# Designing a helical minibinder against a bacterial cyclophilin-like domain

The target was a bacterial cyclophilin TM1367-like domain-containing protein, possibly represented here by a single domain. Its binding site combined aromatic side chains with proline-rich loops and a few charged residues.

Target sequence: MIEPGKLVRVKIGDLTLNAELYRSDAAEDFWESLPQSGTVNRWGQEVYAAIPLQLEPTAEDREVVFVGELAYWPPGSALCVFWGPTPASRSPEEIRAASKVIPLGRLRIVPTPDLDSSQAGDTITVERAE

Starting binder, 78 residues long: NPMTPRELLAERERLLAFHRENAQATIDHLEELKRRGAENMPPKQAMVKYAKAKLPEIEAEIARLEAEVARLRRIVGQ

Modelled complex:
């Protein structure tokens, strides 16, 4: 049985979401750095935002990610939330970051229409949900 | 279960449209980043670097798919 990770609250504009962090060292560092806040940029069915956190590359970094995945993009020092294809995707069935990202966690529920309504300039925040 | 030529054409047309949309989205995003004047923000600089490297690859895939679609259309009589 996989134990649940730590729960966080993600807000994007007026949208509030719950996510569960992985049990990795990177996810623990992210958790310890919370709360985090940044300004949204849109990249297909992804938002990304710079945060004041530096995470080192890991062996678990990947370009292809899961629906609803939270990740850290080192080139931009950015928190990312993915829910579908991006312009980097090679087919409509693939969710692909611009380059390798460090996985952090997963949204519990992925409300695609609400996420699609998010806009560049919105604020994203992540805080511990306890 | 091999695809018929008509099914393959439909798949290739879907991929072609997808890559065309990706190319345009990449171009539009580059222009948005430049217009906002935030060239020194790390995520924007990183995305500009990515887009400049990636766009030729997307355009090459579009050209390959255009040729394949043209060939398949001749086969299926469209």
């Amino acid at each position: 049985m996989i134990e649940p990770g730590k729960l966080v609250r993600v807000k994007i504009g007026d949208l509030t979401l719950n996510a569960e962090l992985y049990r990795s060292d990177a996810a623990e560092d992210f958790w310890e750095s919370l709360p985090q806040s940044g300004t949204v940029n849109r990249w297909g069915q992804e938002v990304y935002a710079a945060i004041p956190l530096q995470l080192e590359p890991t062996a678990e970094d990947r370009e292809v990610v899961f629906v609803g995945e939270l990740a850290y993009w080192p080139p931009g020092s950015a928190l990312c939330v993915f829910w579908g294809p991006t312009p980097a995707s090679r087919s409509p069935e693939e969710i692909r970051a611009a380059s390798k990202v460090i996985p952090l966690g997963r949204l519990r529920i992925v409300p695609t229409p609400d996420l699609d309504s998010s806009q560049a300039g919105d604020t994203i925040t992540v805080e511990r949900a306890e | 279960n091999p695809m018929t030529p008509r099914e393959l054409l439909a798949e290739r047309e879907r991929l072609l449209a997808f890559h065309r949309e990706n190319a345009q989205a990449t171009i539009d995003h580059l222009e948005e980043l430049k217009r906002r004047g935030a060239e020194n923000m790390p995520p924007k600089q990183a995305m500009v670097k990515y887009a400049k490297a990636k766009l030729p690859e997307i355009e090459a895939e579009i050209a390959r798919l255009e040729a394949e679609v043209a060939r398949l259309r001749r086969i299926v009589g469209q």

On the target, strand residues Y48 and W73 joined loop residue W43 to form an aromatic patch, while a loop running from P85 to E93 offered proline rings and backbone hydrogen-bonding groups. The binder met this surface with two helices.

All structures and binding effects described here were computed rather than measured. Each variant was made from the running best, initially the starting binder, and compared with it. Substitutions were carried forward only when the variant was favored.

## 1. F18->W

F18->W was strongly disfavored by the calculation. In the binder's first helix, F18 had rested against target P85 and the stretch from S89 to P92. Tryptophan added a hydrogen bond to the target's S89 backbone but lost contact with R90, and binder L15 and H19 each lost an interaction with the same loop. The larger ring probably disturbed the fit of its neighbours.

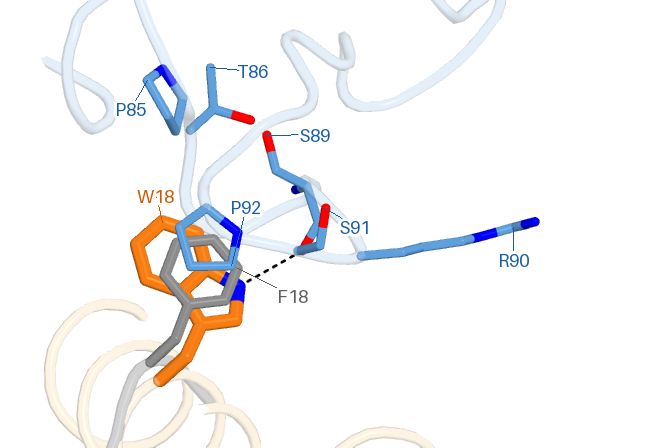
F18->W beside target P85, S89, R90, S91 and P92, with the old side chain gray, the new one orange and target residues blue. Here and below, any dashes link polar atoms that lie close in one sampled model; the text follows the consensus of the predictions, so the two can differ.

## 2. N22->I, H29->S and Y50->M

Together, N22->I, H29->S and Y50->M were predicted to impair binding greatly. In the first helix, isoleucine could not reproduce asparagine's hydrogen bonds to the target backbone at P87 and S89, and serine lost histidine's hydrogen bond to target Y48. In the second helix, methionine kept target A98 but exchanged W43 for W73. The polar losses may have mattered, although no substitution was isolated.

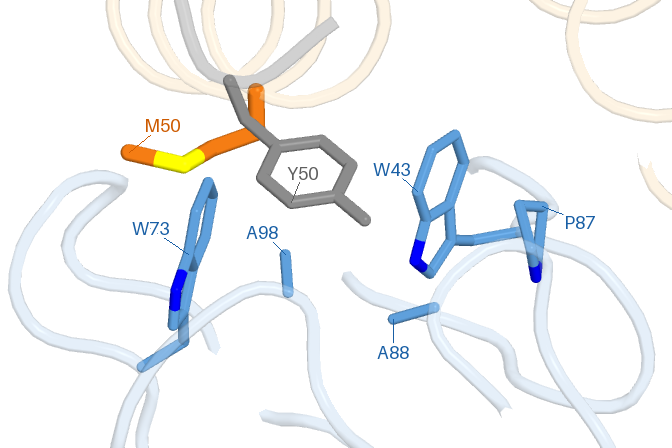
Y50->M near target W43, W73 and A98.

## 3. N22->W, A25->G and R36->Y

The calculation heavily disfavored N22->W, A25->G and R36->Y in combination. Binder N22 and A25 had both touched target P87, whereas R36, farther along the first helix, only grazed the target. The variant could not be placed reliably, so its contacts were unknown. A bulky ring beside the loop and a helix-weakening glycine were both plausible liabilities.

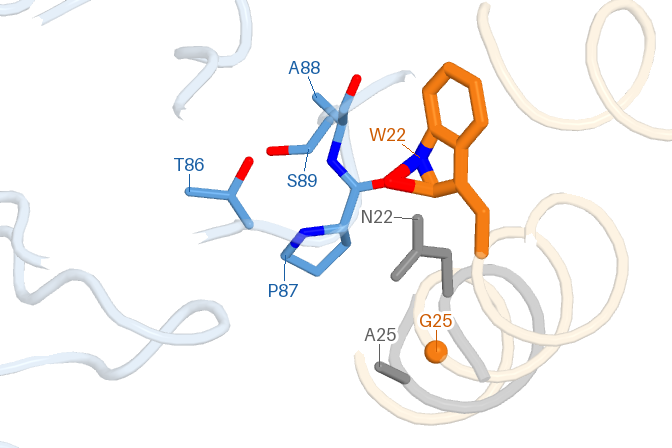
N22->W and A25->G with target T86, P87, A88 and S89.

## 4. N22->Q

N22->Q was predicted to impair binding. Glutamine still hydrogen-bonded to the target backbone, but at T86 and P87 instead of P87 and S89. Binder L15, F18 and H19 all lost some packing along the loop, suggesting that an amide on a longer stem altered how the helix sat.

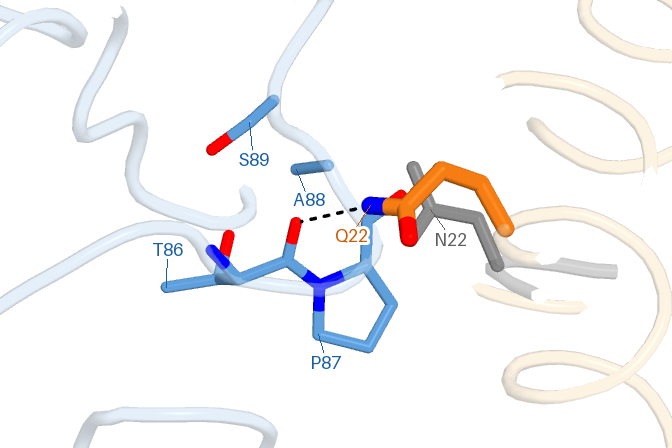
N22->Q beside the target loop from T86 to S89.

## 5. N22->F

A large loss of predicted binding followed N22->F. The ring lay against target P85, T86 and P87, but the backbone hydrogen bonds disappeared and the binder shifted. Broader nonpolar contact apparently did not compensate.

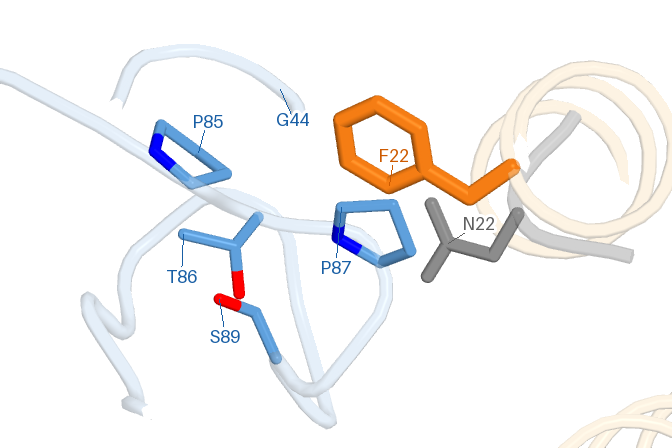
N22->F near target P85, T86, P87 and S89.

## 6. L33->K, P42->A and Y50->H

The variant combining L33->K, P42->A and Y50->H was strongly disfavored. Binder position 33 lost its marginal contact with target N41, and position 42, in the second helix, loosened from target G76. Histidine preserved tyrosine's contacts with target W43 and A98 and added a hydrogen bond to the A98 backbone, while binder T26 parted from W43. The penalty could not be assigned to any one substitution.

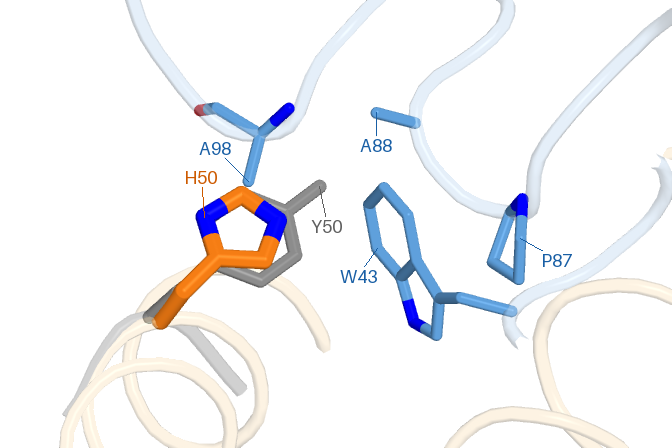
Y50->H with target W43, P87, A88 and A98.

## 7. M47->L

M47->L was predicted to impair binding severely. From the second helix, methionine had reached target W43, Y48 and W73, whereas leucine missed W73. Binder N22 also lost its hydrogen bond to target P87, and binder T26 its contact with W43. Since both side chains are hydrophobic, leucine's branched shape was the likelier difficulty.

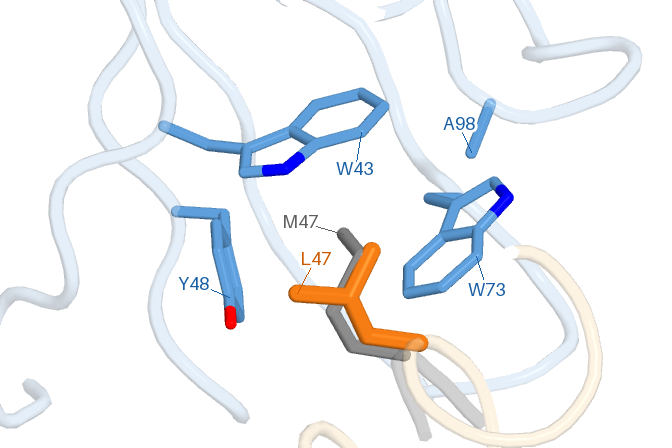
M47->L among target W43, Y48 and W73.

## 8. H29->L

H29->L left predicted binding essentially unchanged. Histidine had touched target W43 and hydrogen-bonded to Y48, while leucine nestled against N41, W43 and Y48. Binder T26 gained a hydrogen bond to target W43, but binder H19 and N22 lost those to target R90 and P87. Gains and losses seemed to cancel, and H29 was retained.

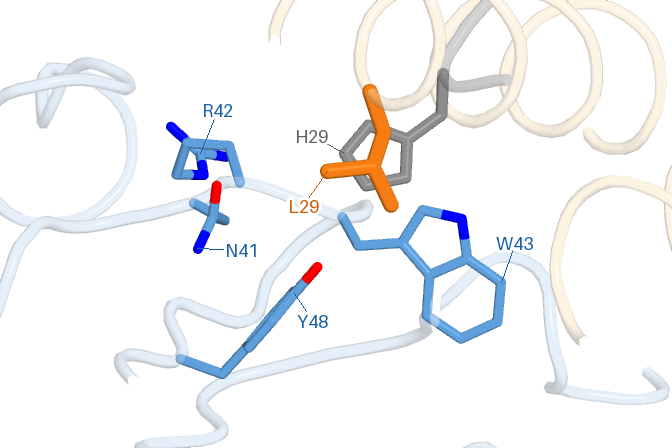
H29->L beside target N41, W43 and Y48.

## 9. H29->F

The calculation disfavored H29->F. Phenylalanine stayed against target W43 but gave up the Y48 hydrogen bond without gaining leucine's wider packing. Binder N22 lost its bond to target S89, and binder T26 left W43. The comparison suggested that position 29 benefited from engaging Y48, whether through polar or nonpolar contact.

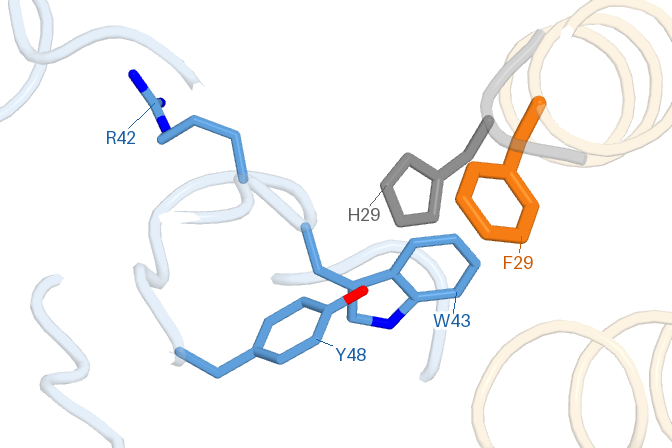
H29->F near target R42, W43 and Y48.

## 10. N22->E

N22->E was strongly disfavored, and no dependable binding arrangement emerged. Unlike asparagine, a charged glutamate side chain cannot donate hydrogen bonds, so it may have been poorly suited to the backbone carbonyls of the target loop.

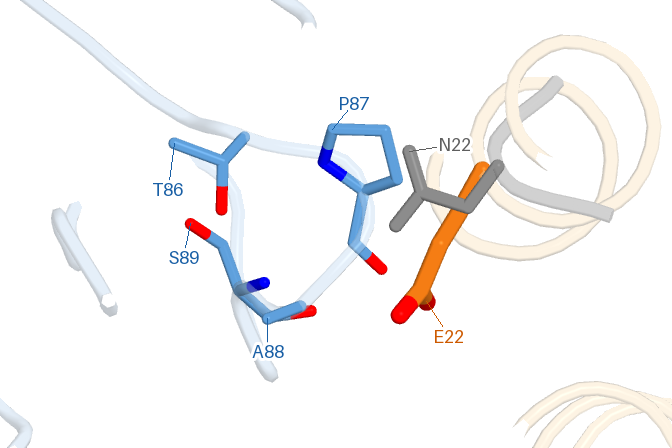
N22->E with target T86, P87, A88 and S89.

## 11. N22->Y, T26->I and Y50->W

Combining N22->Y, T26->I and Y50->W was predicted to impair binding greatly. The binder shifted, with tyrosine against target W43, P87 and A88 in place of the earlier hydrogen bonds. Isoleucine only brushed W43, and tryptophan left it while hydrogen-bonding to the target's A98 backbone. Binder L15 and F18 lost loop contacts, perhaps because the added bulk displaced their helix.

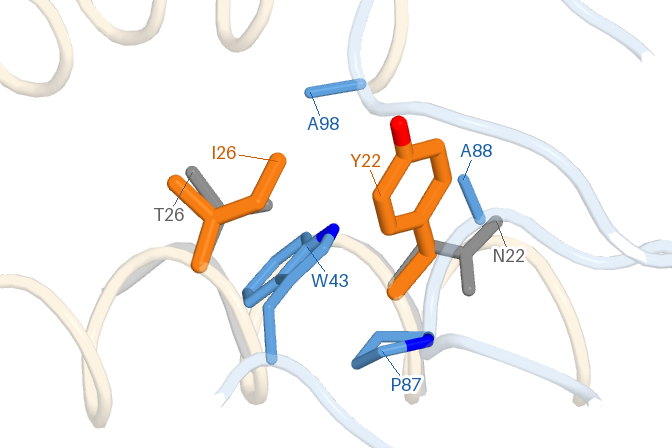
N22->Y and T26->I near target W43, P87, A88 and A98, with the old binder superimposed on the new pose.

## 12. M47->I

M47->I was disfavored by the calculation. Isoleucine kept target Y48 and W73 and reached G76, but lost W43. Binder T26 and P43 also separated from target W43 and Y48, respectively. As with leucine, branching appeared to fit the aromatic patch poorly.

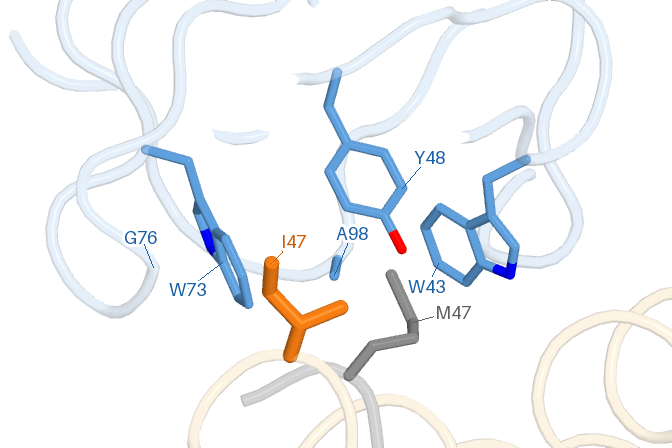
M47->I among target W43, Y48, W73 and G76.

## 13. M47->A

M47->A was predicted to improve binding, and this variant became the running best. Alanine touched only target Y48, but binder H29 gained packing against that ring and binder Y50 reached target W73 and P75. The improvement came despite the loss of binder N22's hydrogen bonds and T26's contact with target W43. A small side chain may have let its neighbours settle closer to the aromatic patch.

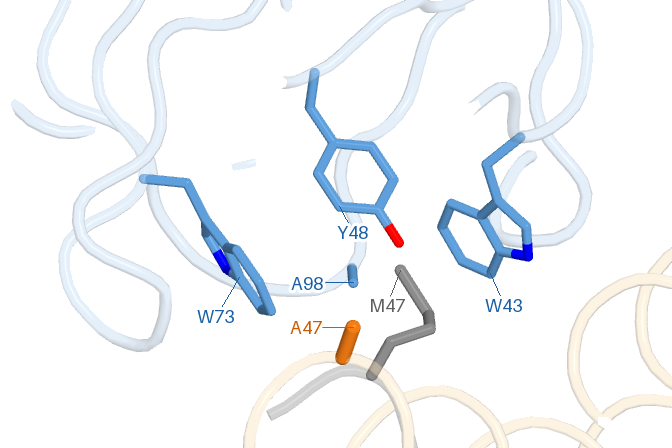
M47->A with target W43, Y48, W73 and A98.

## 14. E57->K

The calculation strongly disfavored E57->K. Neither side chain at this second-helix position made persistent contact with the target, so the contacts did not explain the result.

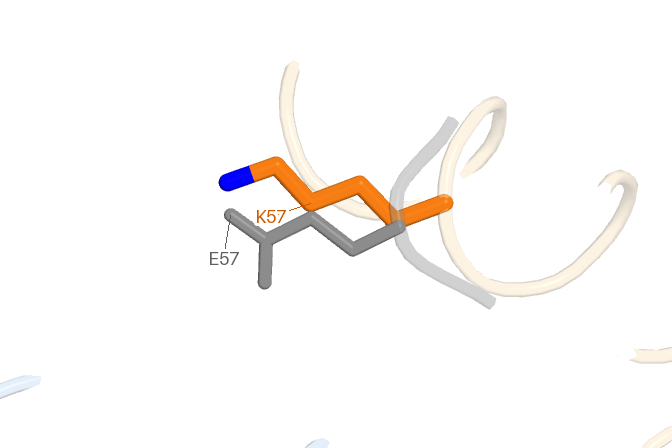
E57->K, with no target residue near enough to be drawn.

## 15. R14->E

R14->E was predicted to impair binding. Arginine in the first helix had formed a salt bridge with target E93, whereas glutamate found no lasting partner. Replacing an attractive charge pair with like charges offered a reasonable explanation.

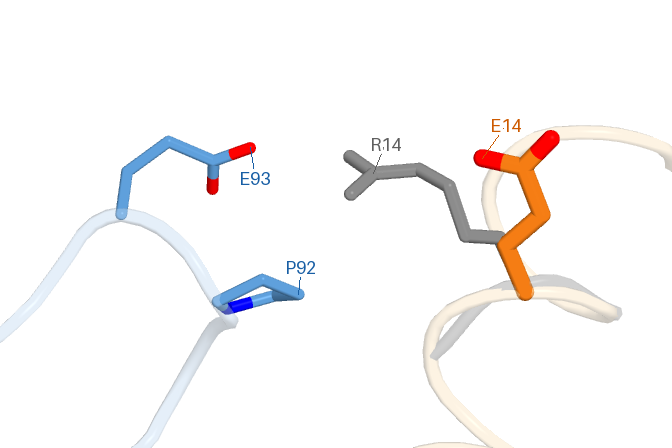
R14->E beside target P92 and E93.

## 16. Y50->M

Y50->M was favored by the calculation and joined A47 in the running best. Methionine kept target W73 and A98, gave up P75 and S99, and gained W43. Binder K54 moved from target A88 to A98, hydrogen-bonding to its backbone. A flexible hydrophobic chain may have fitted the tryptophans better. The same substitution had appeared in disfavored variant 2, but with other substitutions and with M47 still present.

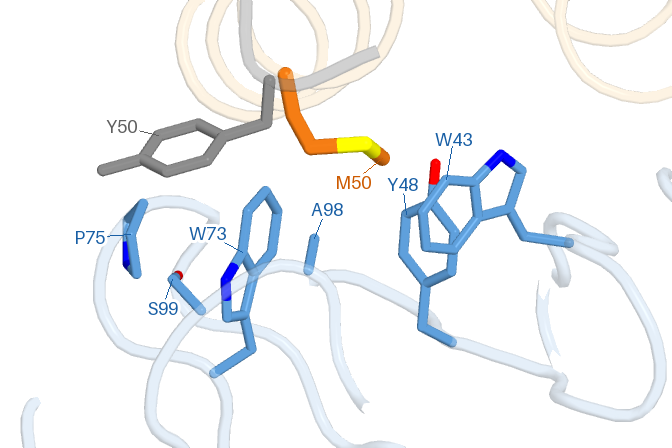
Y50->M among target W43, W73, P75, A98 and S99.

## 17. N22->M

On its own, N22->M was predicted to impair binding. In the running best, asparagine simply rested against target P87, and methionine extended that contact to T86. However, binder H19 lost its hold on target R90, and binder K54 its hydrogen bond to target A98. Those losses may have outweighed the local gain.

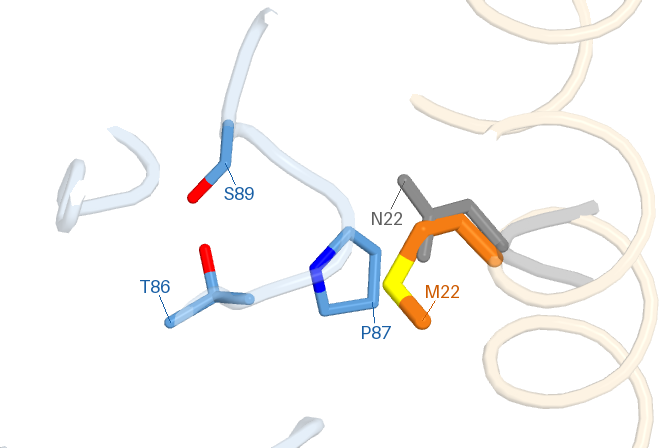
N22->M near target T86, P87 and S89.

## 18. N22->M, R36->Q and A47->M

Together, N22->M, R36->Q and A47->M were predicted to improve binding, and all were carried forward. Binder M22 again met target T86 and P87, but this time binder H19 kept its hold on R90. Position 36 exchanged glancing contacts with target T39 and G121 for one with N41, and the restored M47, like alanine, touched Y48. Binder H29 gained target N41, while binder K54 lost its hydrogen bond to A98. Since M22 alone had been disfavored and alanine had earlier been preferred at position 47, the effects appeared to depend on context, and no single substitution could be credited.

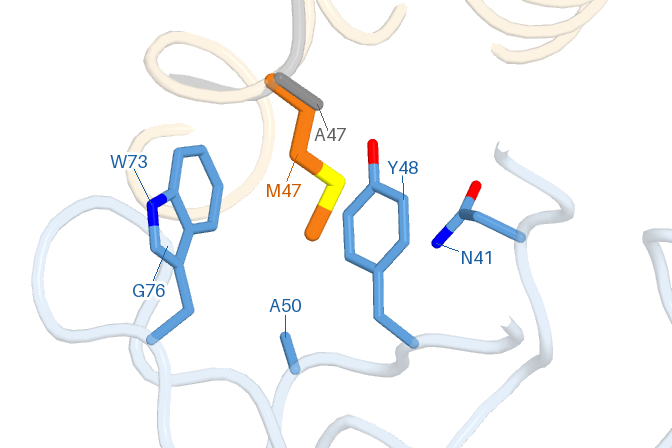
A47->M with target N41, Y48, A50, W73 and G76.

## The final design and the target's preferences

Variant 18 was the best overall, with a confidently modelled interface and much better predicted binding than the start. Its net substitutions were N22->M, R36->Q and Y50->M.

Final sequence: NPMTPRELLAERERLLAFHREMAQATIDHLEELKRQGAENMPPKQAMVKMAKAKLPEIEAEIARLEAEVARLRRIVGQ

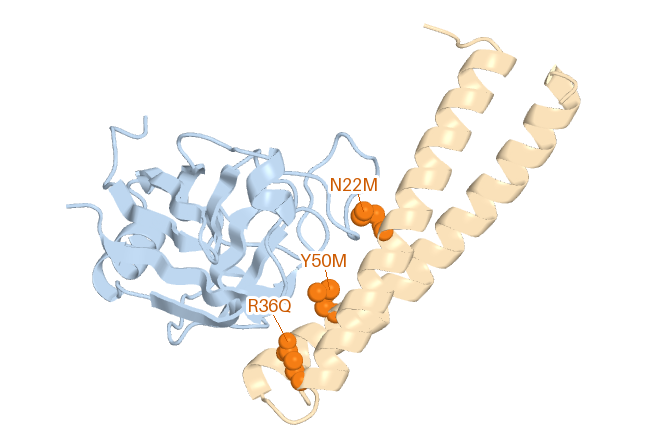
The final complex, with the target pale blue, the binder pale orange and side chains that differ from the start shown as orange spheres.

Along the target's proline-rich loop, the predictions favored a positive residue at binder position 14 to pair with E93, and phenylalanine over tryptophan at position 18. Binder L15, H19 and I58 added contacts with target S91, R90 and P87, respectively. Position 22 was best served by asparagine, or by methionine when accompanied by Q36 and M47.

At the aromatic patch, the predictions favored a residue at binder position 29 that engaged target Y48, either histidine or leucine. They preferred unbranched alanine or methionine at position 47, depending on context, and a flexible methionine at position 50 spanning target W43, W73 and A98. Binder T26, A51 and K54 further covered W43.

The calculations argued against aromatic or acidic residues at binder position 22, phenylalanine at 29, branched side chains at 47, and charge reversal at 14 or 57.